The target is 8-oxo-dGTP diphosphatase from Pseudonocardiaceae.

Target sequence: MSEHMVIGAAVIQDGRLLVARRASPPCVAGRWEFPGDEMGPDENEQATVRRVFAVEFNTLLSLWTERVLSDRWIHSWRKVEGESVPATLRLLRCRVENGTTLDLAAGEPRPNRLAYDESRWVPLDELHDVYPWSDEHAYLAEELAALYHYEAQFPHDIG

Starting binder sequence: MSEDAEEKLLRYVAKTANDPDADPDIDDPEFQRLLANVPDPIARSYARSLKRIKERRKEREEEQQ

Co-folded model of the target and the binder:
């Protein structure tokens, strides 16, 4: 479908989702989203997430990823150079292994103000308080919260 | 192993991104050596990342003037 695949990372700890506010480019600055980036050639989904956290949050994640929601089409995804292109957004649920950081003293990811200038751990039932979102990310956040609510009710009966 | 080589390159770029005193210089000999140890598409991805770091820092300096 689209030649551009954008990976978004759903990092959830203690019922809270890590969301980050864009610092650049100007067309999306100030909007909240799942941390992410375009998957590069010969890169895989996990490598993309690792690169985003290492580069933007100074956090080397040891993790595994899984697809839990359908891909979403973004009509006008931004690029670093400022041109907008259509893209497919794929959200990966990420499970982070303990103690895997580059230089994190407090154990919390902190953006370096290049792509993102703020991060926030938001309870899954409070995602409606996050505003404004990058395109399509709000829908994914709602779907993810619904998935987590379902799983909490039936933790062993997902098969 | 290529996975070890890519991790070293990732750590270099991450350190540069997160140390405001580090110069994002694509011609740095260590960076060039790390790029040479990974497949070309991967090298291009990380070279682009370093370029973005340099461009964003220049933009922030101009915004503060």
């Amino acid at each position: 479908m689209s030649e551009h695949m954008v990976i978004g990372a759903a990092v959830i700890q203690d019922g809270r989702l890590l969301v980050a506010r864009r610092a650049s480019p100007p067309c999306v600055a100030g909007r909240w989203e799942f941390p992410g980036d375009e998957m590069g050639p010969d890169e895989n989904e996990q490598a993309t997430v690792r690169r985003v956290f290492a580069v933007e949050f100074n956090t080397l994640l040891s993790l595994w990823t899984e697809r839990v929601l359908s891909d979403r089409w973004i009509h006008s995804w931004r690029k670093v150079e400022g041109e907008s292109v259509p893209a497919t957004l794929r959200l990966l649920r990420c499970r982070v292994e303990n103690g895997t950081t580059l230089d994190l003293a407090a154990g919390e990811p902190r953006p370096n103000r290049l792509a993102y200038d703020e991060s926030r751990w938001v309870p899954l039932d409070e995602l409606h308080d996050v505003y404004p979102w990058s395109d399509e990310h709000a829908y994914l956040a709602e779907e993810l919260a619904a998935l987590y609510h379902y799983e909490a009710q039936f933790p062993h009966d997902i098969g | 192993m290529s996975e070890d080589a890519e991790e070293k390159l990732l750590r270099y770029v991450a350190k540069t991104a997160n140390d405001p005193d580090a110069d994002p210089d694509i011609d740095d000999p260590e960076f060039q050596r790390l790029l040479a140890n990974v497949p070309d598409p991967i090298a291009r991805s990380y070279a682009r990342s370093l370029k973005r770091i340099k461009e964003r820092r220049k933009e922030r300096e101009e915004e503060q003037q």

All structures and binding effects described here are computed predictions, not measurements.

## Variant 1: R56Y

Binder R56, in helix 3, rests against target S24 and L114. The R56Y variant is predicted to bind much more strongly than the starting design, and the edit is carried forward.

Tyrosine keeps both contacts and adds target A115, while binder E59 and R60 gain hydrogen bonds to target S24 and the A23 backbone, respectively. The flat ring probably seats this end of the helix better than a flexible, charged arginine.

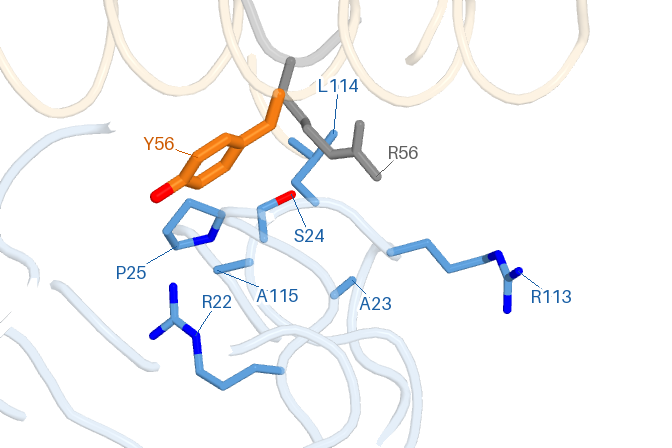
R56Y near target S24, L114 and A115, with the old side chain gray, the new one orange and target residues blue. The close-ups each come from a single predicted structure, whose polar contacts are dashed; the text follows the consensus of the predictions, so the two can differ.

## Variant 2: Y46F

Binder Y46, in helix 3, lies against target R51. Computed for Y46F: much weaker binding than the best design so far.

Phenylalanine still meets R51, but the new hydrogen bonds from binder E59 and R60 disappear. The hydroxyl seems to matter, though the contacts do not show why.

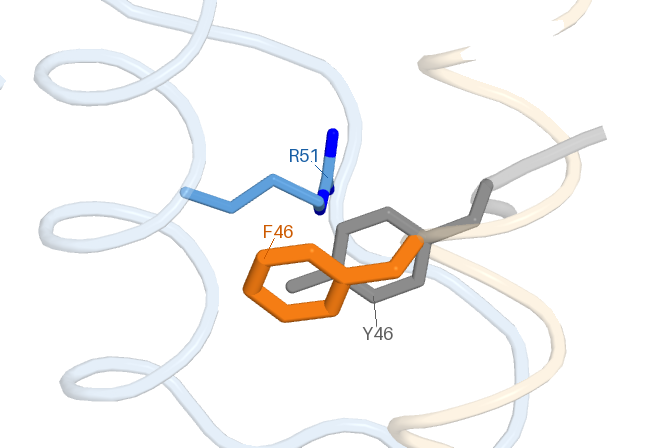
Y46F beside target R51.

## Variant 3: A14I

In helix 1, binder A14 sits against target A54. The modelled interaction of the A14I variant loses much of its strength.

Isoleucine reaches target N58 as well, but binder A17 leaves target V55, and binder N18 loses its hydrogen bond to target N112. The branched side chain may crowd a close fit.

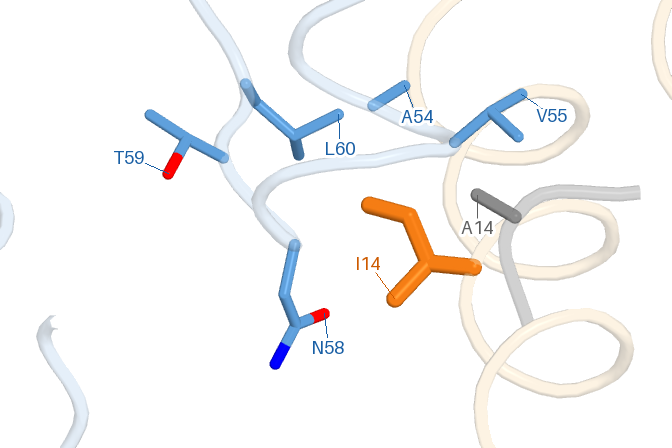
A14I near target A54, V55 and N58.

## Variant 4: I42V

Binder I42, in helix 3, touches target E43. I42V likely makes the binder neither tighter nor looser, and is not kept.

Valine only grazes target D42, suggesting that isoleucine's extra carbon contributes little here.

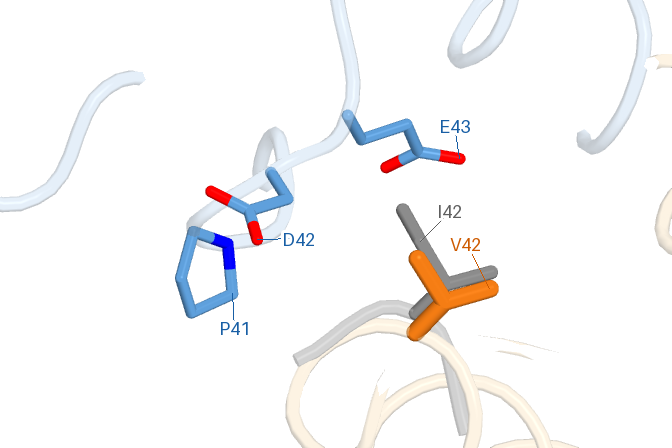
I42V near target P41, D42 and E43.

## Variant 5: Y46K

Y46K replaces the binder ring that rests on target R51. On this prediction, it would make binding much weaker.

Lysine puts a positive charge near R51, and binder S49 loses its hydrogen bond to that arginine. Repulsion may contribute, but neutral phenylalanine also fares poorly, pointing to a preference for tyrosine itself.

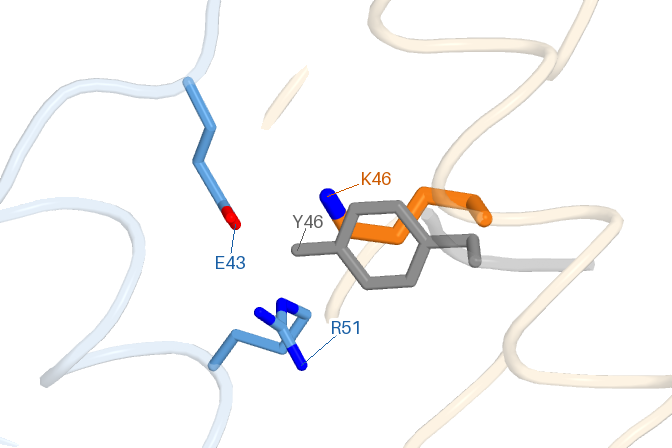
Y46K near target E43 and R51.

## Variant 6: Y56W

Binder Y56 spans target S24, L114 and A115. Set against the best design so far, the Y56W variant is predicted to be a much weaker binder.

Tryptophan retains L114 and A115 but misses S24. Its larger double ring may fit poorly between these two target loops.

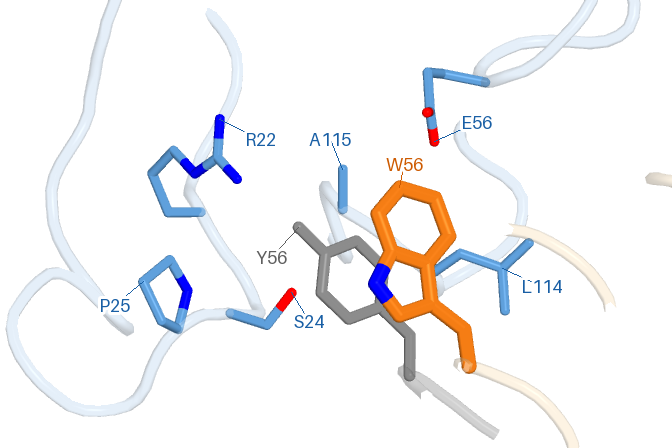
Y56W near target S24, L114 and A115.

## Variant 7: N18Y

Binder N18, in helix 1, hydrogen-bonds to target N112 and the backbone of A54 and V55, and lies against N58 and N112. Computed for N18Y: far weaker binding.

Tyrosine still touches N58 and N112 but makes none of those hydrogen bonds. Asparagine's compact amide, both a donor and an acceptor, appears better matched to this polar site.

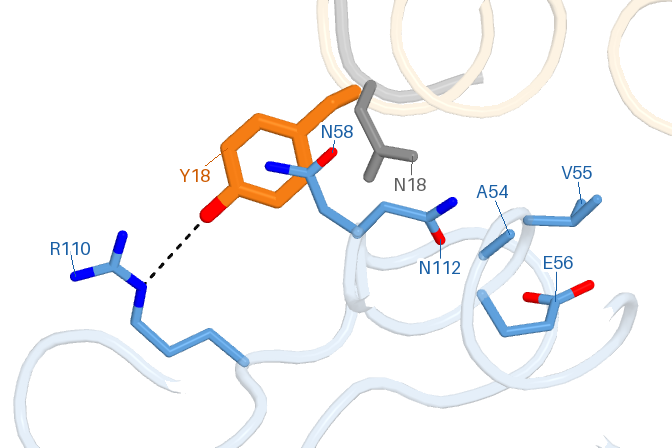
N18Y near target A54, V55, N58 and N112.

## Variant 8: Y56L

Y56L removes the binder ring contacting target S24, L114 and A115. The predicted interaction becomes much weaker than that of the best design so far.

Leucine reaches only L114, and binder E59 loses its hydrogen bond to target S24. Taken with arginine and tryptophan, this suggests that the site rewards tyrosine's particular shape and polar tip over bulk or hydrophobicity alone.

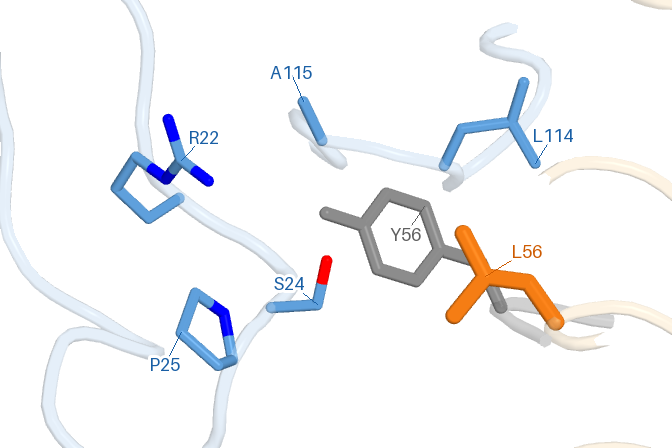
Y56L near target S24, L114 and A115.

## Variant 9: R52Y

Binder R52, in helix 3, forms a salt bridge with target D37, despite lying near the positive target R51. R52Y likely makes the binder much looser.

Tyrosine meets target K79, V80 and L114 and hydrogen-bonds to the A115 backbone. These gains apparently cannot offset losing the salt bridge and binder N18's contacts with target N112.

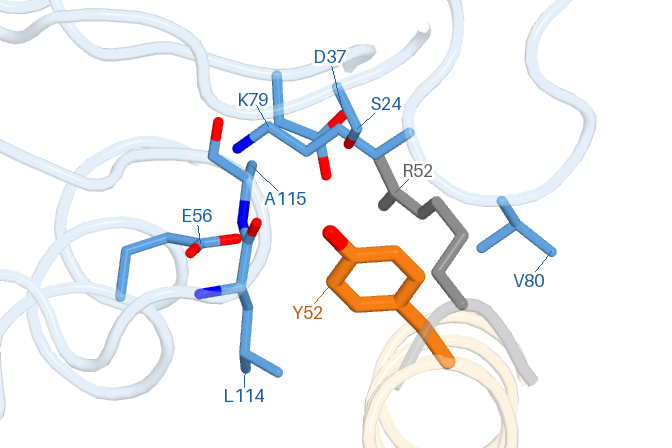
R52Y near target D37, K79, V80, L114 and A115.

## Variant 10: R60E

Binder R60, in helix 3, lies against target A23 and hydrogen-bonds to S24 and the backbone of A23 and L114. On this prediction, R60E would weaken binding greatly.

Glutamate finds no lasting contact, and binder I53 and Y56 lose target L114 and S24, respectively. Arginine can donate hydrogen bonds to backbone carbonyls and a carboxylate cannot, which probably explains the loss.

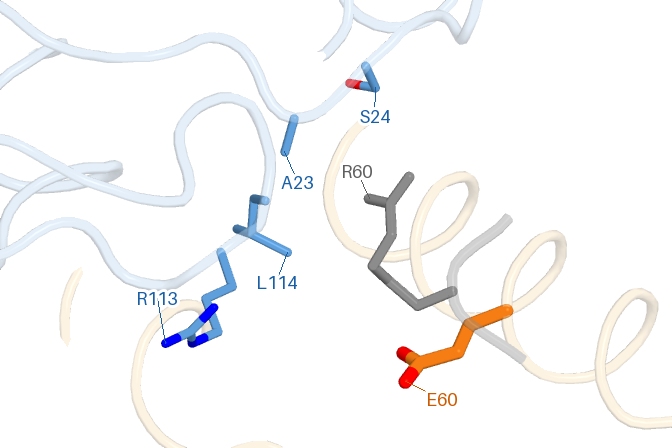
R60E near target A23, S24, R113 and L114.

## Variant 11: R57H

Binder R57, in helix 3, only brushes target L114. The R57H variant is predicted to be a far weaker binder than the best design so far.

The variant has no reliably modelled position on the target. Arginine's slight contact does not explain so large an effect.

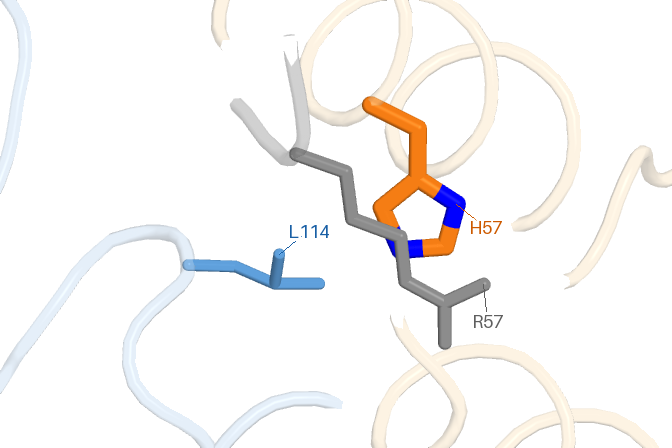
R57H beside target L114.

## Variant 12: I53L

Binder I53, in helix 3, makes a hydrophobic contact with target L114. Computed for I53L: much weaker binding.

The binder's placement becomes uncertain, so the new contacts cannot be read. Leucine is the same size but branches differently, so shape may matter here.

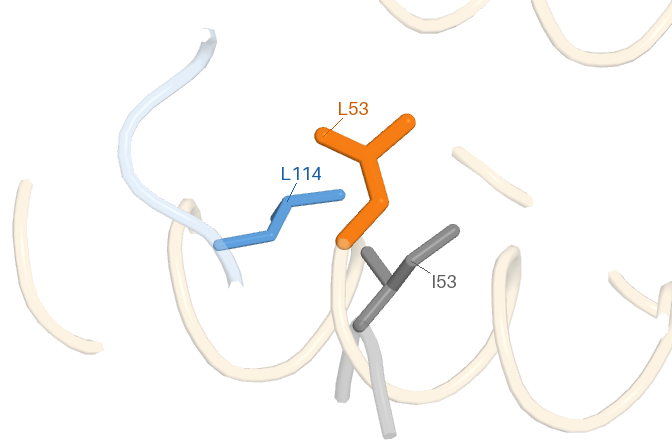
I53L beside target L114.

## Variant 13: R60M

R60M replaces the binder arginine that hydrogen-bonds to target A23, S24 and L114. The modelled interaction loses a great deal of strength.

Methionine just skims target R113 and L114. As with glutamate, the likely problem is the absence of hydrogen-bond donors, which a long, neutral side chain does not remedy.

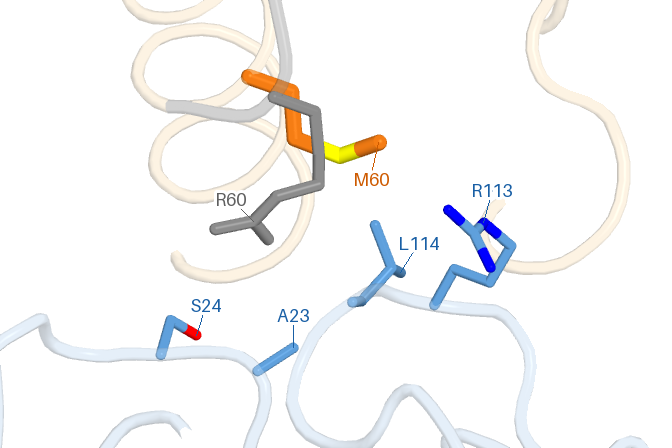
R60M near target A23, S24, R113 and L114.

## Variant 14: A17G

Binder A17, in helix 1, rests its methyl group on target V55. A17G likely makes the binder much looser than the best design so far.

Glycine holds no consistent contact. Removing the methyl probably costs a small hydrophobic contact, and glycine may also make the helix less stable.

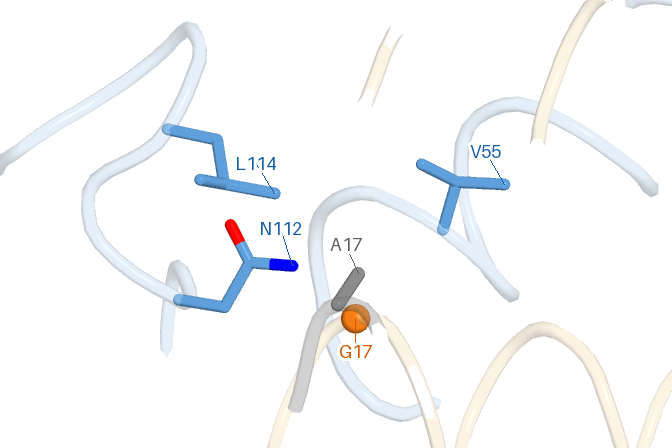
A17G near target V55, N112 and L114.

## Variant 15: N18T

N18T replaces the binder amide that hydrogen-bonds to target A54, V55 and N112. On this prediction, binding would be far weaker.

Threonine only touches target N58, and binder R60 lets go of target A23 and S24. Neither this shorter polar residue nor the larger tyrosine reproduces the hydrogen bonds, so asparagine's geometry seems important.

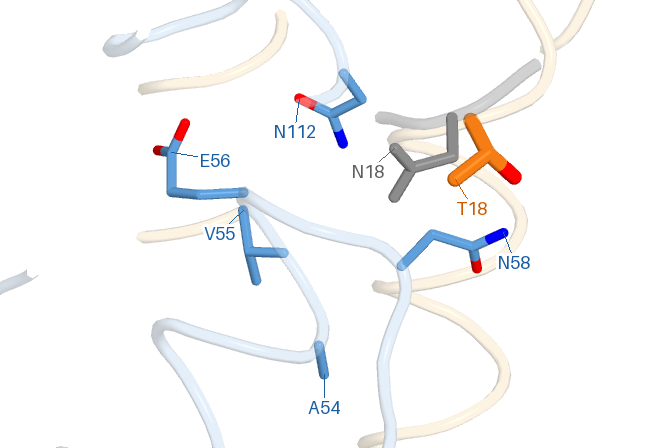
N18T near target A54, V55, N58 and N112.

## Variant 16: A14Y

A14Y replaces the binder methyl group facing target A54. The variant is predicted to be a much weaker binder than the best design so far.

No dependable bound arrangement emerges. Together with isoleucine, this suggests there is little room for a large side chain.

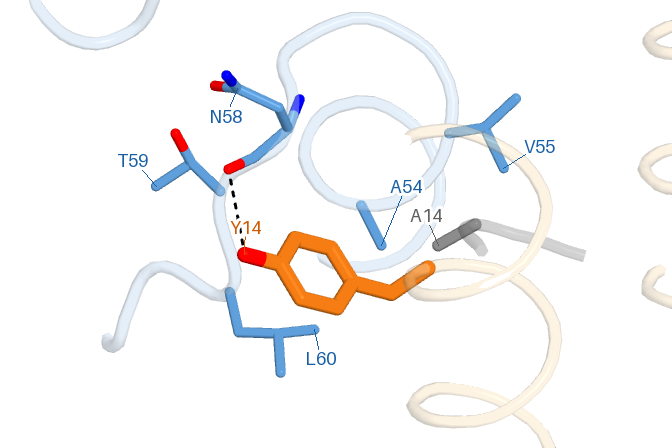
A14Y near target A54, V55 and N58.

## Variant 17: P41G

Binder P41, early in helix 3, lies against the target's own P41 and D42. Computed for P41G: much tighter binding than the best design so far. It is carried forward alongside R56Y.

The glycine backbone hydrogen-bonds to target D42. Binder P39 and I42 also settle against D42, and binder R48 gains a salt bridge with target D37. Proline lacks a backbone NH, so glycine probably helps by supplying that donor and allowing a closer approach.

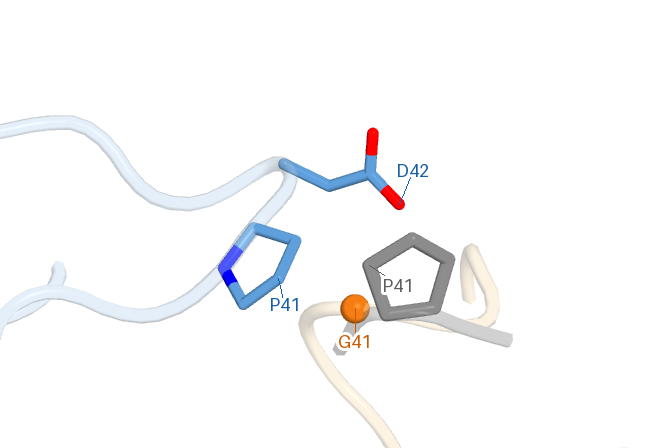
P41G beside target P41 and D42.

## Variant 18: A17G with G41 present

A17G again removes the binder methyl resting on target V55, now in the design carrying R56Y+P41G. The predicted interaction loses much of its strength against that design.

The binder shifts on the target. G17 makes a backbone hydrogen bond to target N58, but binder N18 loses its bonds to target A54, V55 and N112. The weakening in both backgrounds suggests that alanine helps hold helix 1 in place.

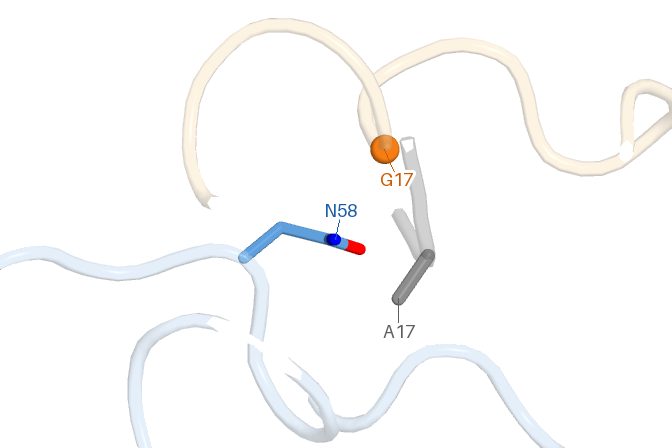
A17G near target N58, with the old binder overlaid on the new pose.

## What the predictions favor

The best design overall is R56Y+P41G, with a confidently modelled interface and much stronger predicted binding than the start.

Its sequence: MSEDAEEKLLRYVAKTANDPDADPDIDDPEFQRLLANVPDGIARSYARSLKRIKEYRKEREEEQQ

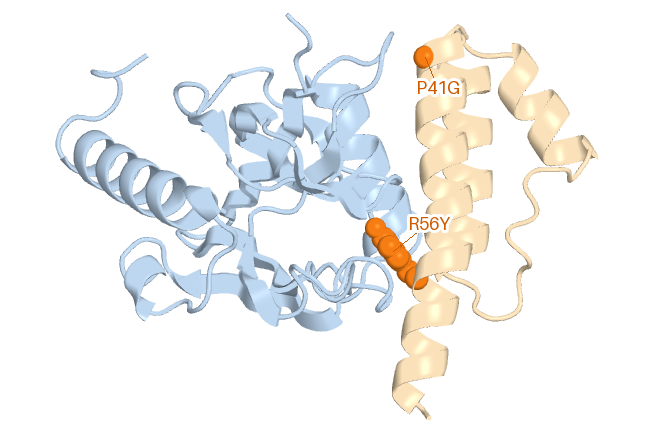
The whole complex, with the target pale blue, the binder pale orange and the side chains that differ from the start as orange spheres.

On binder helix 1, the predictions favor alanine at 14 and 17, against target A54 and V55, and asparagine at 18 for its hydrogen bonds. Binder E7 also pairs with target R50, and L10 and V13 add hydrophobic contacts, though these positions are untested.

On helix 3, they favor glycine at 41 beside target D42, tyrosine at 46 against R51, and arginine at 52, which joins binder R48 in pairing with D37. Position 42 accepts isoleucine or valine. Toward the target loops carrying S24 and L114, the preferred binder residues are I53, Y56 and the hydrogen-bond donor R60. R57 is also worth keeping, for unclear reasons.

The predictions argue against bulk at binder position 14, glycine at 17, proline at 41, and trading the polar interactions of N18, R52 or R60 for packing. Even conservative swaps such as Y46F, I53L and Y56W are costly in these models.